# Mutating a minibinder against a ClbS/DfsB family protein

The target is a ClbS/DfsB family four-helix bundle protein from Chloroflexota.

Target sequence: MAKQDAIETIEHEWNAFASSAGNFPEESRVLPGAVGYWNVHEALLHVAAWDNEVILLVKKFEATGEKPEWFGLSGDVLDDLNERQVAERRNLDPSLIWAHFRDTHQVLVKFLETCDEHVFVEGTFTGDSISAETWKHYRGHGQDFTRFKESL

Starting binder: MENLLESLKDQPLYELPKEVAEELKKQYEKSAKGGKSAIIKLEDTEYGDVYLNITKLGEDLYAVAATTDKGEPLAVLLFEVED

This is the structural model for those sequences.
């Protein structure tokens, strides 16, 4: 996927995910079960944390050729990482959670716009990691939100 | 640091003046007790209350976002400061 197409897809799928989150009534956003045990706000924090991880993995790999420490680790280790990332901010007021979610994504998009075309090439570590942890991730959790909304 | 907000607006992603970047790191260190990010409220700006969300992404790498209390973005930057 070309760089421009990748960024457009990332923005499209993030906006769809954000819109899906915003369509929950406020009182529903604190109910557990939106993504695993997490409520809607915790899911936003989880997605924001992985937007940040994409910045880190691209910078590290381009500078050193090294992959992030979490790469290839077991599901239990990744579950612990995800829970710690969410726990860091779960007690913020909802408006601050939303601001963090939006701000973190804007940082990611600005960062990706500075990256060379080779960073987005399919089959490369950076290209595959970007697609997996951005637009595929947003789409997957958007589907979780649809299922959760139907169960309320 | 009422001029801090104006120093952030319309900056390129990596082109933050050294003095501003060092001040942001200092504010992060005051606020981010054991965490990877700090939220700092700037009261009574020309944009109302503004929140600076400063996140440490790596050893020397930080992100900062400035948003109004209505969620409107004023600035989004990455910057590096050596420890």
């Amino acid at each position: 996927m070309a760089k421009q197409d990748a960024i457009e897809t990332i923005e499209h799928e993030w906006n769809a995910f954000a819109s899906s989150a915003g369509n929950f009534p406020e009182e529903s956003r604190v109910l557990p079960g939106a993504v695993g045990y997490w409520n809607v706000h915790e899911a936003l924090l989880h997605v924001a944390a992985w937007d940040n991880e994409v910045i880190l993995l691209v910078k590290k790999f381009e500078a050193t050729g090294e992959k992030p420490e979490w790469f290839g680790l077991s599901g239990d280790v990744l579950d612990d990482l995800n829970e710690r990332q969410v726990a860091e901010r779960r007690n913020l007021d909802p408006s601050l959670i939303w601001a963090h979610f939006r701000d973190t994504h804007q940082v990611l998009v600005k960062f990706l716009e500075t990256c060379d075309e080779h960073v987005f090439v399919e089959g490369t570590f950076t290209g595959d990691s970007i697609s997996a942890e951005t637009w595929k991730h947003y789409r997957g959790h958007g589907q979780d939100f649809t299922r959760f909304k139907e169960s309320l | 640091m009422e001029n801090l907000l104006e120093s952030l607006k319309d900056q390129p992603l990596y082109e933050l003046p050294k003095e501003v970047a060092e001040e942001l790191k200092k504010q992060y260190e005051k606020s981010a007790k054991g965490g990877k990010s700090a939220i700092i409220k700037l009261e009574d700006t020309e944009y109302g209350d503004v929140y600076l969300n400063i996140t440490k992404l790596g050893e020397d790498l930080y992100a900062v976002a400035a948003t109004t209390d209505k969620g409107e973005p004023l600035a989004v930057l990455l910057f590096e400061v050596e420890d």

All structures and binding outcomes here are computed, not measured.

## Step 1: N53S + T67V

Q: Binder N53 hydrogen-bonds to target H100, and binder T67 grazes target D103. True or false: N53S + T67V would cost some predicted binding.

A: True, predicted binding is lost, and the starting design remains the baseline. No reliable pose emerges. Serine may be too short to reach H100, though valine could share the blame.

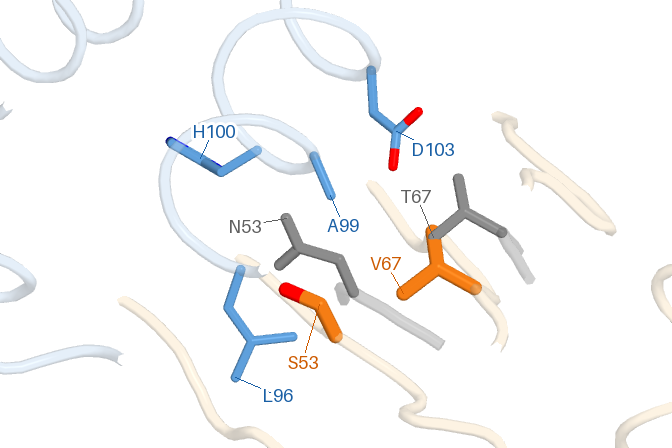
N53S and T67V near target L96, A99, H100 and D103, with old side chains gray, new ones orange and target residues blue. In every panel, a dashed line is a polar contact in that particular model; some don't hold up in repeat predictions, and the text doesn't count them.

## Step 2: L13F + A63V

Q: Binder loop residue L13 rests against target K110 and F111, and strand residue A63 against target V107. Does L13F + A63V leave predicted binding better or worse than the baseline?

A: Better, and this becomes the baseline. F13 keeps leucine's partners and adds target V107 and T114, while V63 stays on V107. The larger hydrophobic side chains probably cover this helical patch more fully.

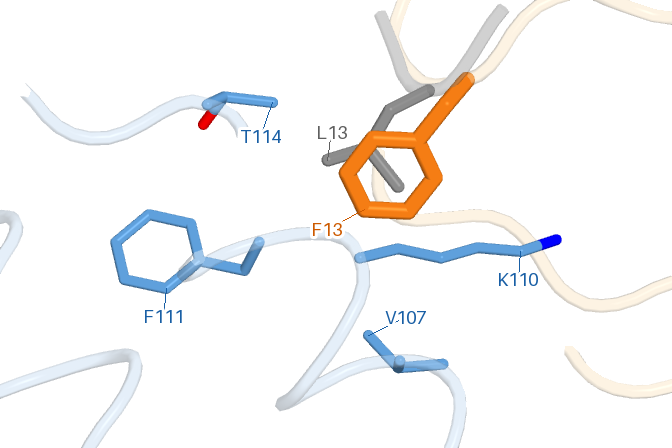
L13F beside target V107, K110, F111 and T114.

## Step 3: F13T + S37E

Q: Binder F13 covers the target's V107/F111 patch, and binder S37 hydrogen-bonds to target E88 and R89. Will F13T + S37E let the binder engage more strongly in the model?

A: No, far less strongly, so the baseline stays. The model cannot place the binder confidently. Threonine removes the ring and glutamate brings negative charge toward E88; either could be responsible.

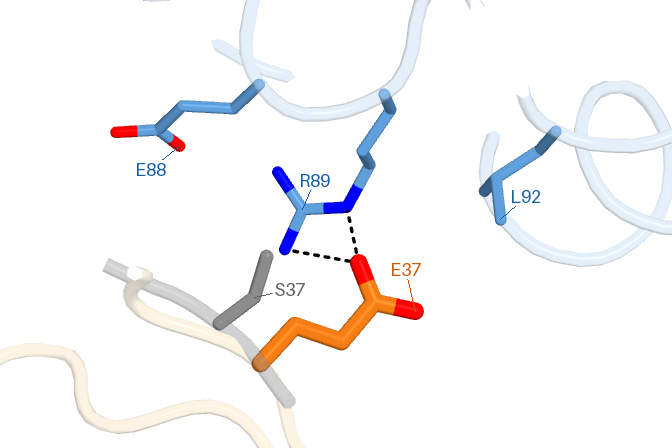
S37E beside target E88, R89 and L92.

## Step 4: Y28F + V76E

Q: Binder Y28, in a helix, has no steady target contact, while strand residue V76 touches target D103 and V107. Would Y28F + V76E disrupt predicted binding?

A: No, it greatly enhances predicted binding, and both mutations carry forward. E76 touches target Q106 and forms a salt bridge and backbone hydrogen bond with K110, plausibly outweighing repulsion from nearby D103. F28 gains no steady contact, but could contribute through the fold.

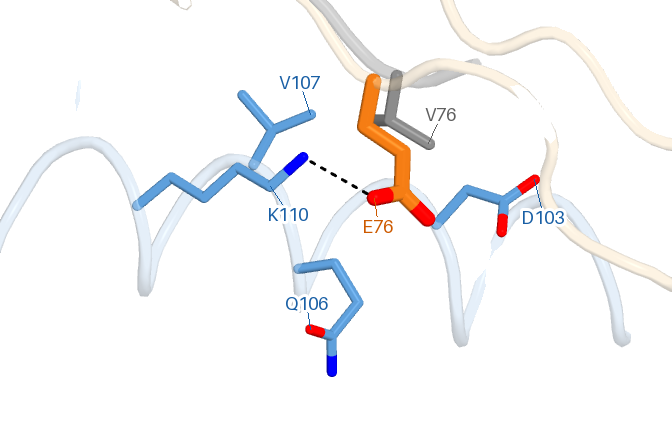
V76E among target D103, Q106, V107 and K110.

## Step 5: Q11K + L77N

Q: Binder loop residue Q11 has no lasting target contact, and L77 only brushes target V107. Does Q11K + L77N hurt predicted binding?

A: No, it helps, giving a new baseline. Neither position gains a contact. Elsewhere, binder F13 regains target T114, lost in step 4, and binder E76 no longer crowds target D103. The contacts offer no direct explanation.

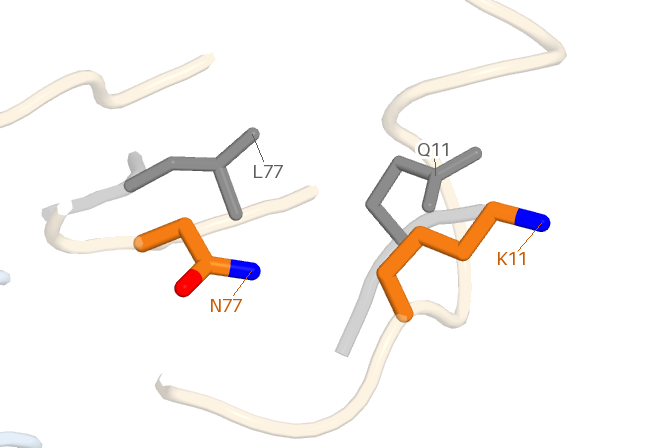
Q11K and L77N, with no target residue close enough to draw.

## Step 6: K36Y + V63L + E76H

Q: Binder K36 lies against target E88, sharing a backbone hydrogen bond. Binder V63 touches target V107, and E76 now rests on V107 and K110. True or false: K36Y + V63L + E76H would cost some predicted binding.

A: False; predicted binding improves, and all three join the baseline. Y36 keeps a backbone bond to E88 while packing against and hydrogen-bonding to target R84. L63 extends to target T104. H76 lies across Q106, V107 and K110, hydrogen-bonding to K110. Broader coverage probably helps, though the credit cannot be divided.

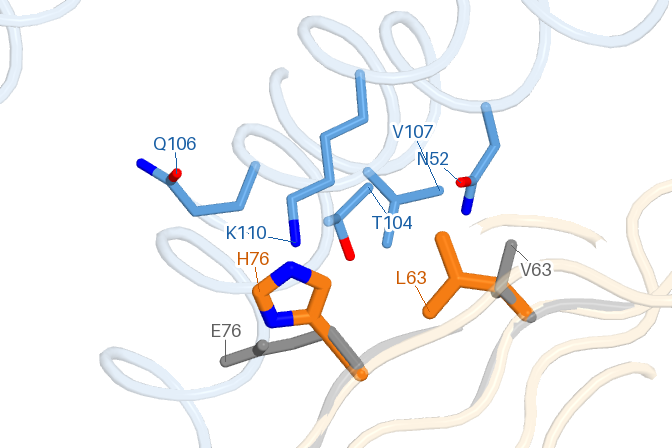
E76H and V63L near target T104, Q106, V107 and K110, with the old binder laid onto the new pose.

## Step 7: Y36K + H76E

Q: Binder Y36 holds target R84 and E88, and binder H76 spans target Q106, V107 and K110. Does Y36K + H76E leave predicted binding better or worse?

A: Worse, so the baseline stands. K36 touches E88 and R89 but loses R84, and E76 loses Q106 and the hydrogen bond to K110. This suggests that at least one of the two rings matters.

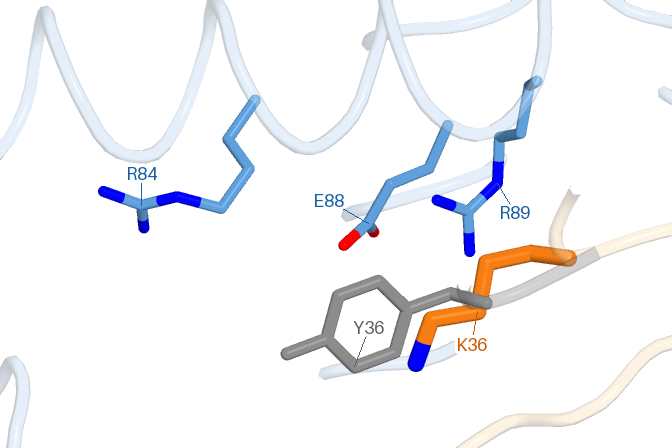
Y36K beside target R84, E88 and R89.

## Step 8: Y36K + G71D

Q: Binder Y36 leans on target R84, and binder loop residue G71 makes a backbone hydrogen bond to target R102. Will Y36K + G71D strengthen predicted binding?

A: No, it weakens it, and neither is kept. D71 forms a salt bridge with R102, but K36 again loses R84, and binder S37 lets go of target E88. The repeated pattern points toward Y36K, although replacing a flexible glycine may also cost something.

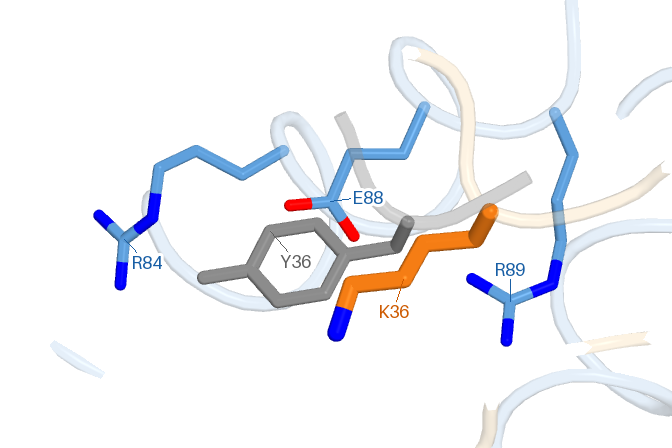
Y36K near target R84, E88 and R89.

## Step 9: L57Q + E80Y

Q: On the binder's strands, L57 nestles against target N52 and I55, and E80 forms a salt bridge with target K59. Would L57Q + E80Y disrupt predicted binding?

A: Yes, severely, and the baseline holds. No trustworthy pose is found. Glutamine makes a hydrophobic contact polar and tyrosine removes the charge pairing, so both are plausible causes.

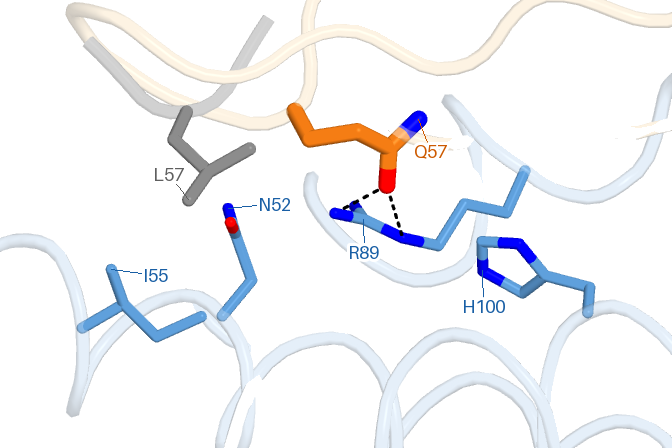
L57Q near target N52, I55, R89 and H100.

## Step 10: L61D + L78F

Q: Binder L61 sits on target L56 and K59, while binder L78 bridges target I55 and V107. Does L61D + L78F hurt predicted binding?

A: Yes, badly, so both are dropped. The binder's placement becomes uncertain. Aspartate probably suits L56 poorly despite the nearby lysine, and phenylalanine may not fit leucine's space.

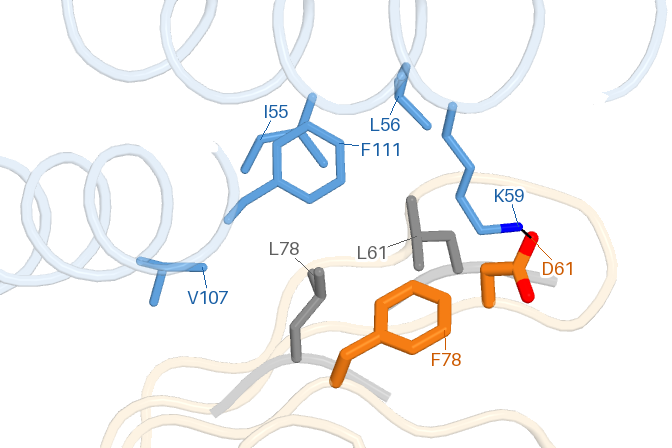
L61D and L78F near target I55, L56, K59, V107 and F111.

## Step 11: F13A + I39A

Q: Binder F13 covers target V107, K110, F111 and T114, and binder strand residue I39 meets target L92. True or false: F13A + I39A would cost some predicted binding.

A: True, much predicted binding is lost; the baseline stays. No convincing complex emerges, probably because the alanines strip hydrophobic contact from separate parts of the interface.

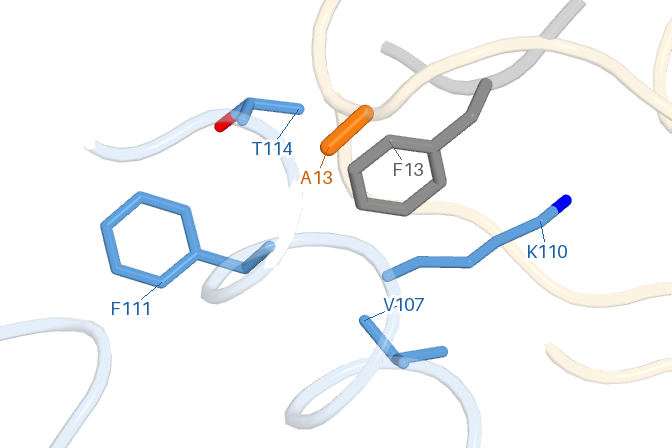
F13A beside target V107, K110, F111 and T114.

## Step 12: L57I + L63Y

Q: Binder L57 touches target N52 and I55, and binder L63 touches target T104 and V107. Does L57I + L63Y leave predicted binding better or worse?

A: Far worse, and the baseline is unchanged. I57 keeps the same partners, and Y63 even adds hydrogen bonds to target H100 and T104. However, binder F13, S37 and N53 each lose a contact, suggesting that the bulky tyrosine shifts the binder's fit.

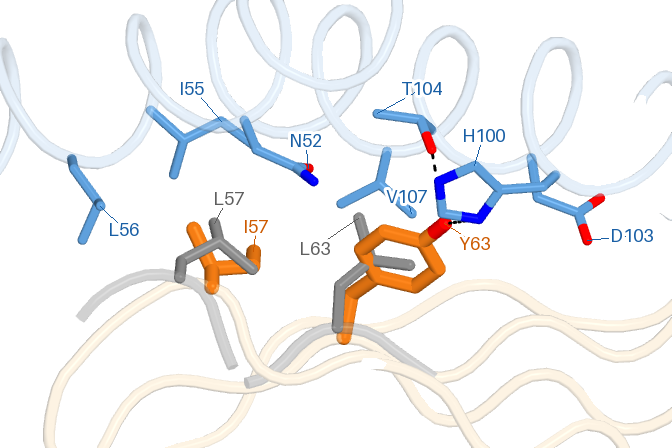
L57I and L63Y among target N52, I55, H100, T104 and V107.

## Step 13: I54A + L78K

Q: Binder strand residue I54 skims target R89, and binder L78 lies between target I55 and V107. Will I54A + L78K strengthen predicted binding?

A: No, it weakens it greatly, so neither is adopted. The model settles on no dependable pose. Lysine's charge is probably unwelcome between these hydrophobic residues, and trimming I54 could loosen the binder's fold.

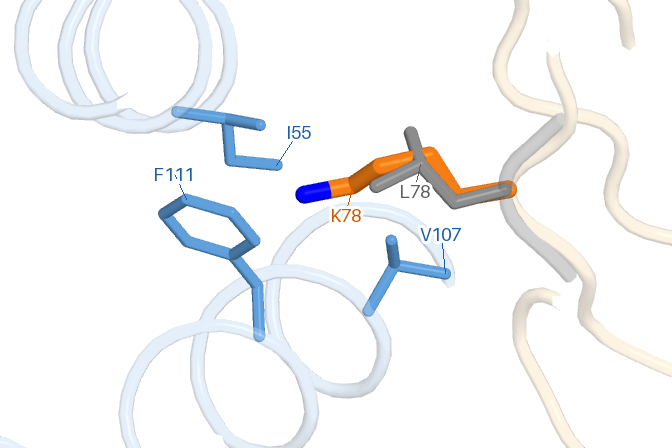
L78K near target I55, V107 and F111, with the variant laid onto the earlier design's pose.

## Step 14: P73W + H76A

Q: Binder loop residue P73 rests on target R102, and binder H76 spans target Q106, V107 and K110. Would P73W + H76A disrupt predicted binding?

A: Yes, heavily, and the baseline remains. W73 adds contact with Q106 and a hydrogen bond to target D103, but A76 touches only K110. Binder Y36 and S37 also lose their hydrogen bonds to target E88. These losses apparently outweigh the local gains.

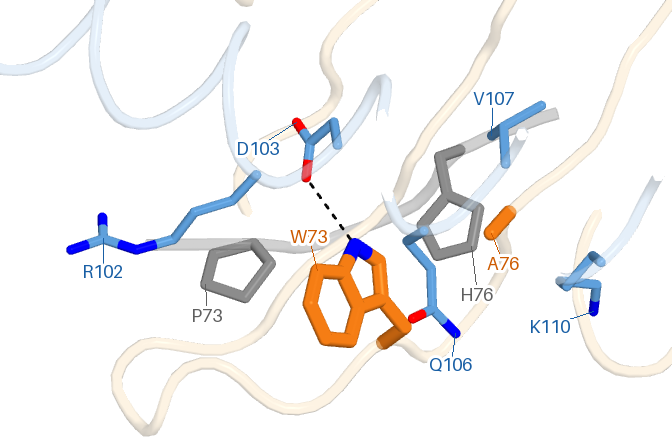
P73W and H76A beside target R102, D103, Q106, V107 and K110.

## Step 15: F13M + G58Q + E80A

Q: Binder F13 covers the target's V107/F111 patch, G58 grazes target L56, and E80 pairs with target K59. Does F13M + G58Q + E80A hurt predicted binding?

A: Yes, greatly, so none carries forward. M13 retains only K110 and F111, and A80 loses the salt bridge. Q58 packs against L56, but binder L57 and L78 slip off target I55. Several losses probably combine.

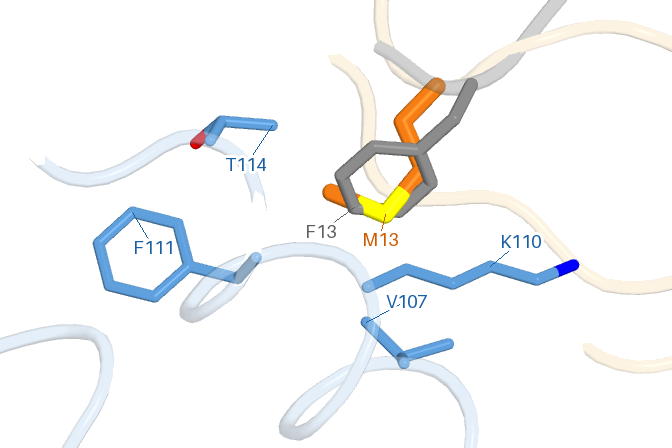
F13M beside target V107, K110, F111 and T114.

## Step 16: L57E + D69L

Q: Binder L57 lies against target N52 and I55, while binder loop residue D69 just reaches target S95. True or false: L57E + D69L would cost some predicted binding.

A: True, the predicted loss is large, and the baseline stands. No credible pose results. As with glutamine, a polar side chain at 57 probably suits I55 poorly, though D69L may contribute.

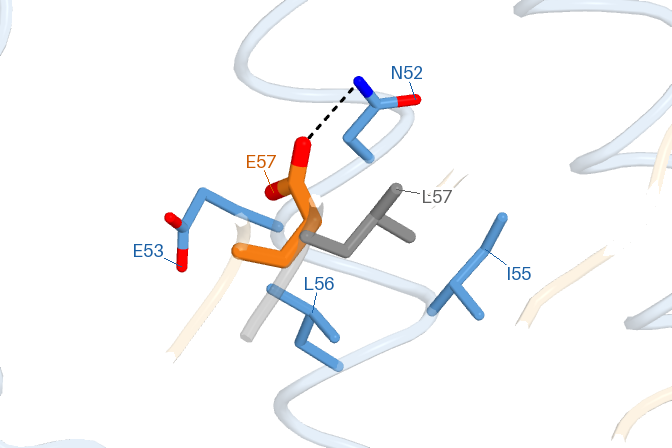
L57E near target N52, E53, I55 and L56.

## Step 17: F13T + Y36K

Q: Binder F13 covers the target's V107/F111 patch, and binder Y36 holds target R84 and E88. Does F13T + Y36K leave predicted binding better or worse?

A: Far worse, so both are discarded. T13 merely brushes target K110, and K36 keeps only a backbone bond to E88. The other Y36K variants fall less, suggesting that losing F13 adds substantial damage.

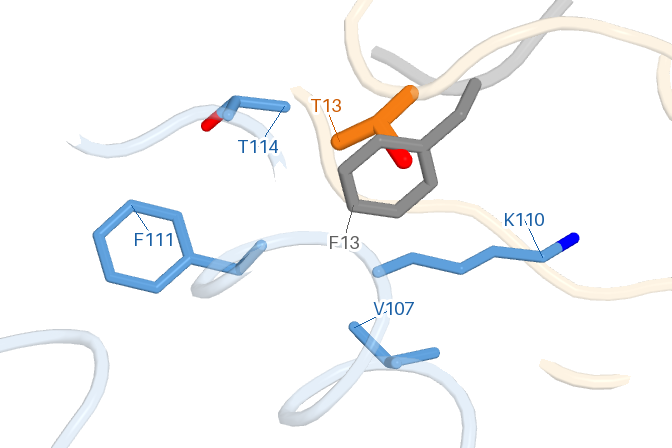
F13T beside target V107, K110, F111 and T114.

## Step 18: F13Y + P73E

Q: Binder F13 packs against target V107, K110, F111 and T114, and binder P73 against target R102. Will F13Y + P73E let the binder engage more strongly in the model?

A: No, far less strongly, and the baseline is retained. The predicted placement is unreliable. Tyrosine's hydroxyl may be hard to bury here, or the loop may need proline's rigidity.

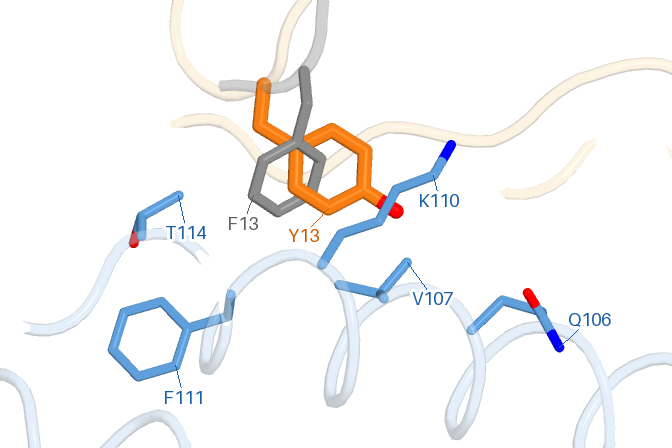
F13Y near target V107, K110, F111 and T114, with the variant laid onto the earlier design's pose.

## The final design

The best design comes from step 6 and carries Q11K + L13F + Y28F + K36Y + A63L + V76H + L77N. It is predicted to bind far better than the start, with a confidently modelled interface.

Final binder: MENLLESLKDKPFYELPKEVAEELKKQFEKSAKGGYSAIIKLEDTEYGDVYLNITKLGEDLYLVAATTDKGEPLAHNLFEVED

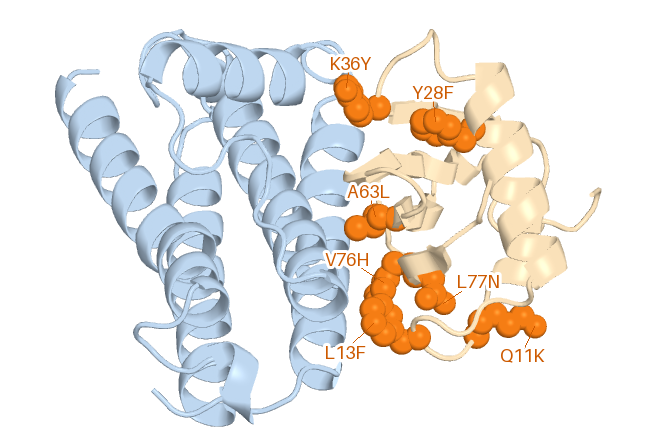
The final complex, with the target pale blue, the binder pale orange and side chains that differ from the start as orange spheres.

## What the target wants

The predictions favor a well-fitted hydrophobic center: binder F13 on the target's V107/F111 patch, L63 on T104 and V107, L78 between I55 and V107, L57 on I55, and L61 on L56. Binder I39 and Y51 extend this coverage to target L92 and L96.

Around it, they favor side chains able to make polar contacts: binder Y36 with target R84, S37 with E88, N53 and T55 with R89, H76 with K110, and acidic E80 with K59. Binder G71 and P73 meet target R102.

They disfavor replacing F13, putting polar or charged residues at 57, 61 or 78, enlarging 63 or 78 to an aromatic, and stripping side chains back to alanine at 39, 76 or 80. Because every step combines mutations, these individual preferences remain inferences, and a new hydrogen bond or salt bridge does not guarantee better predicted binding.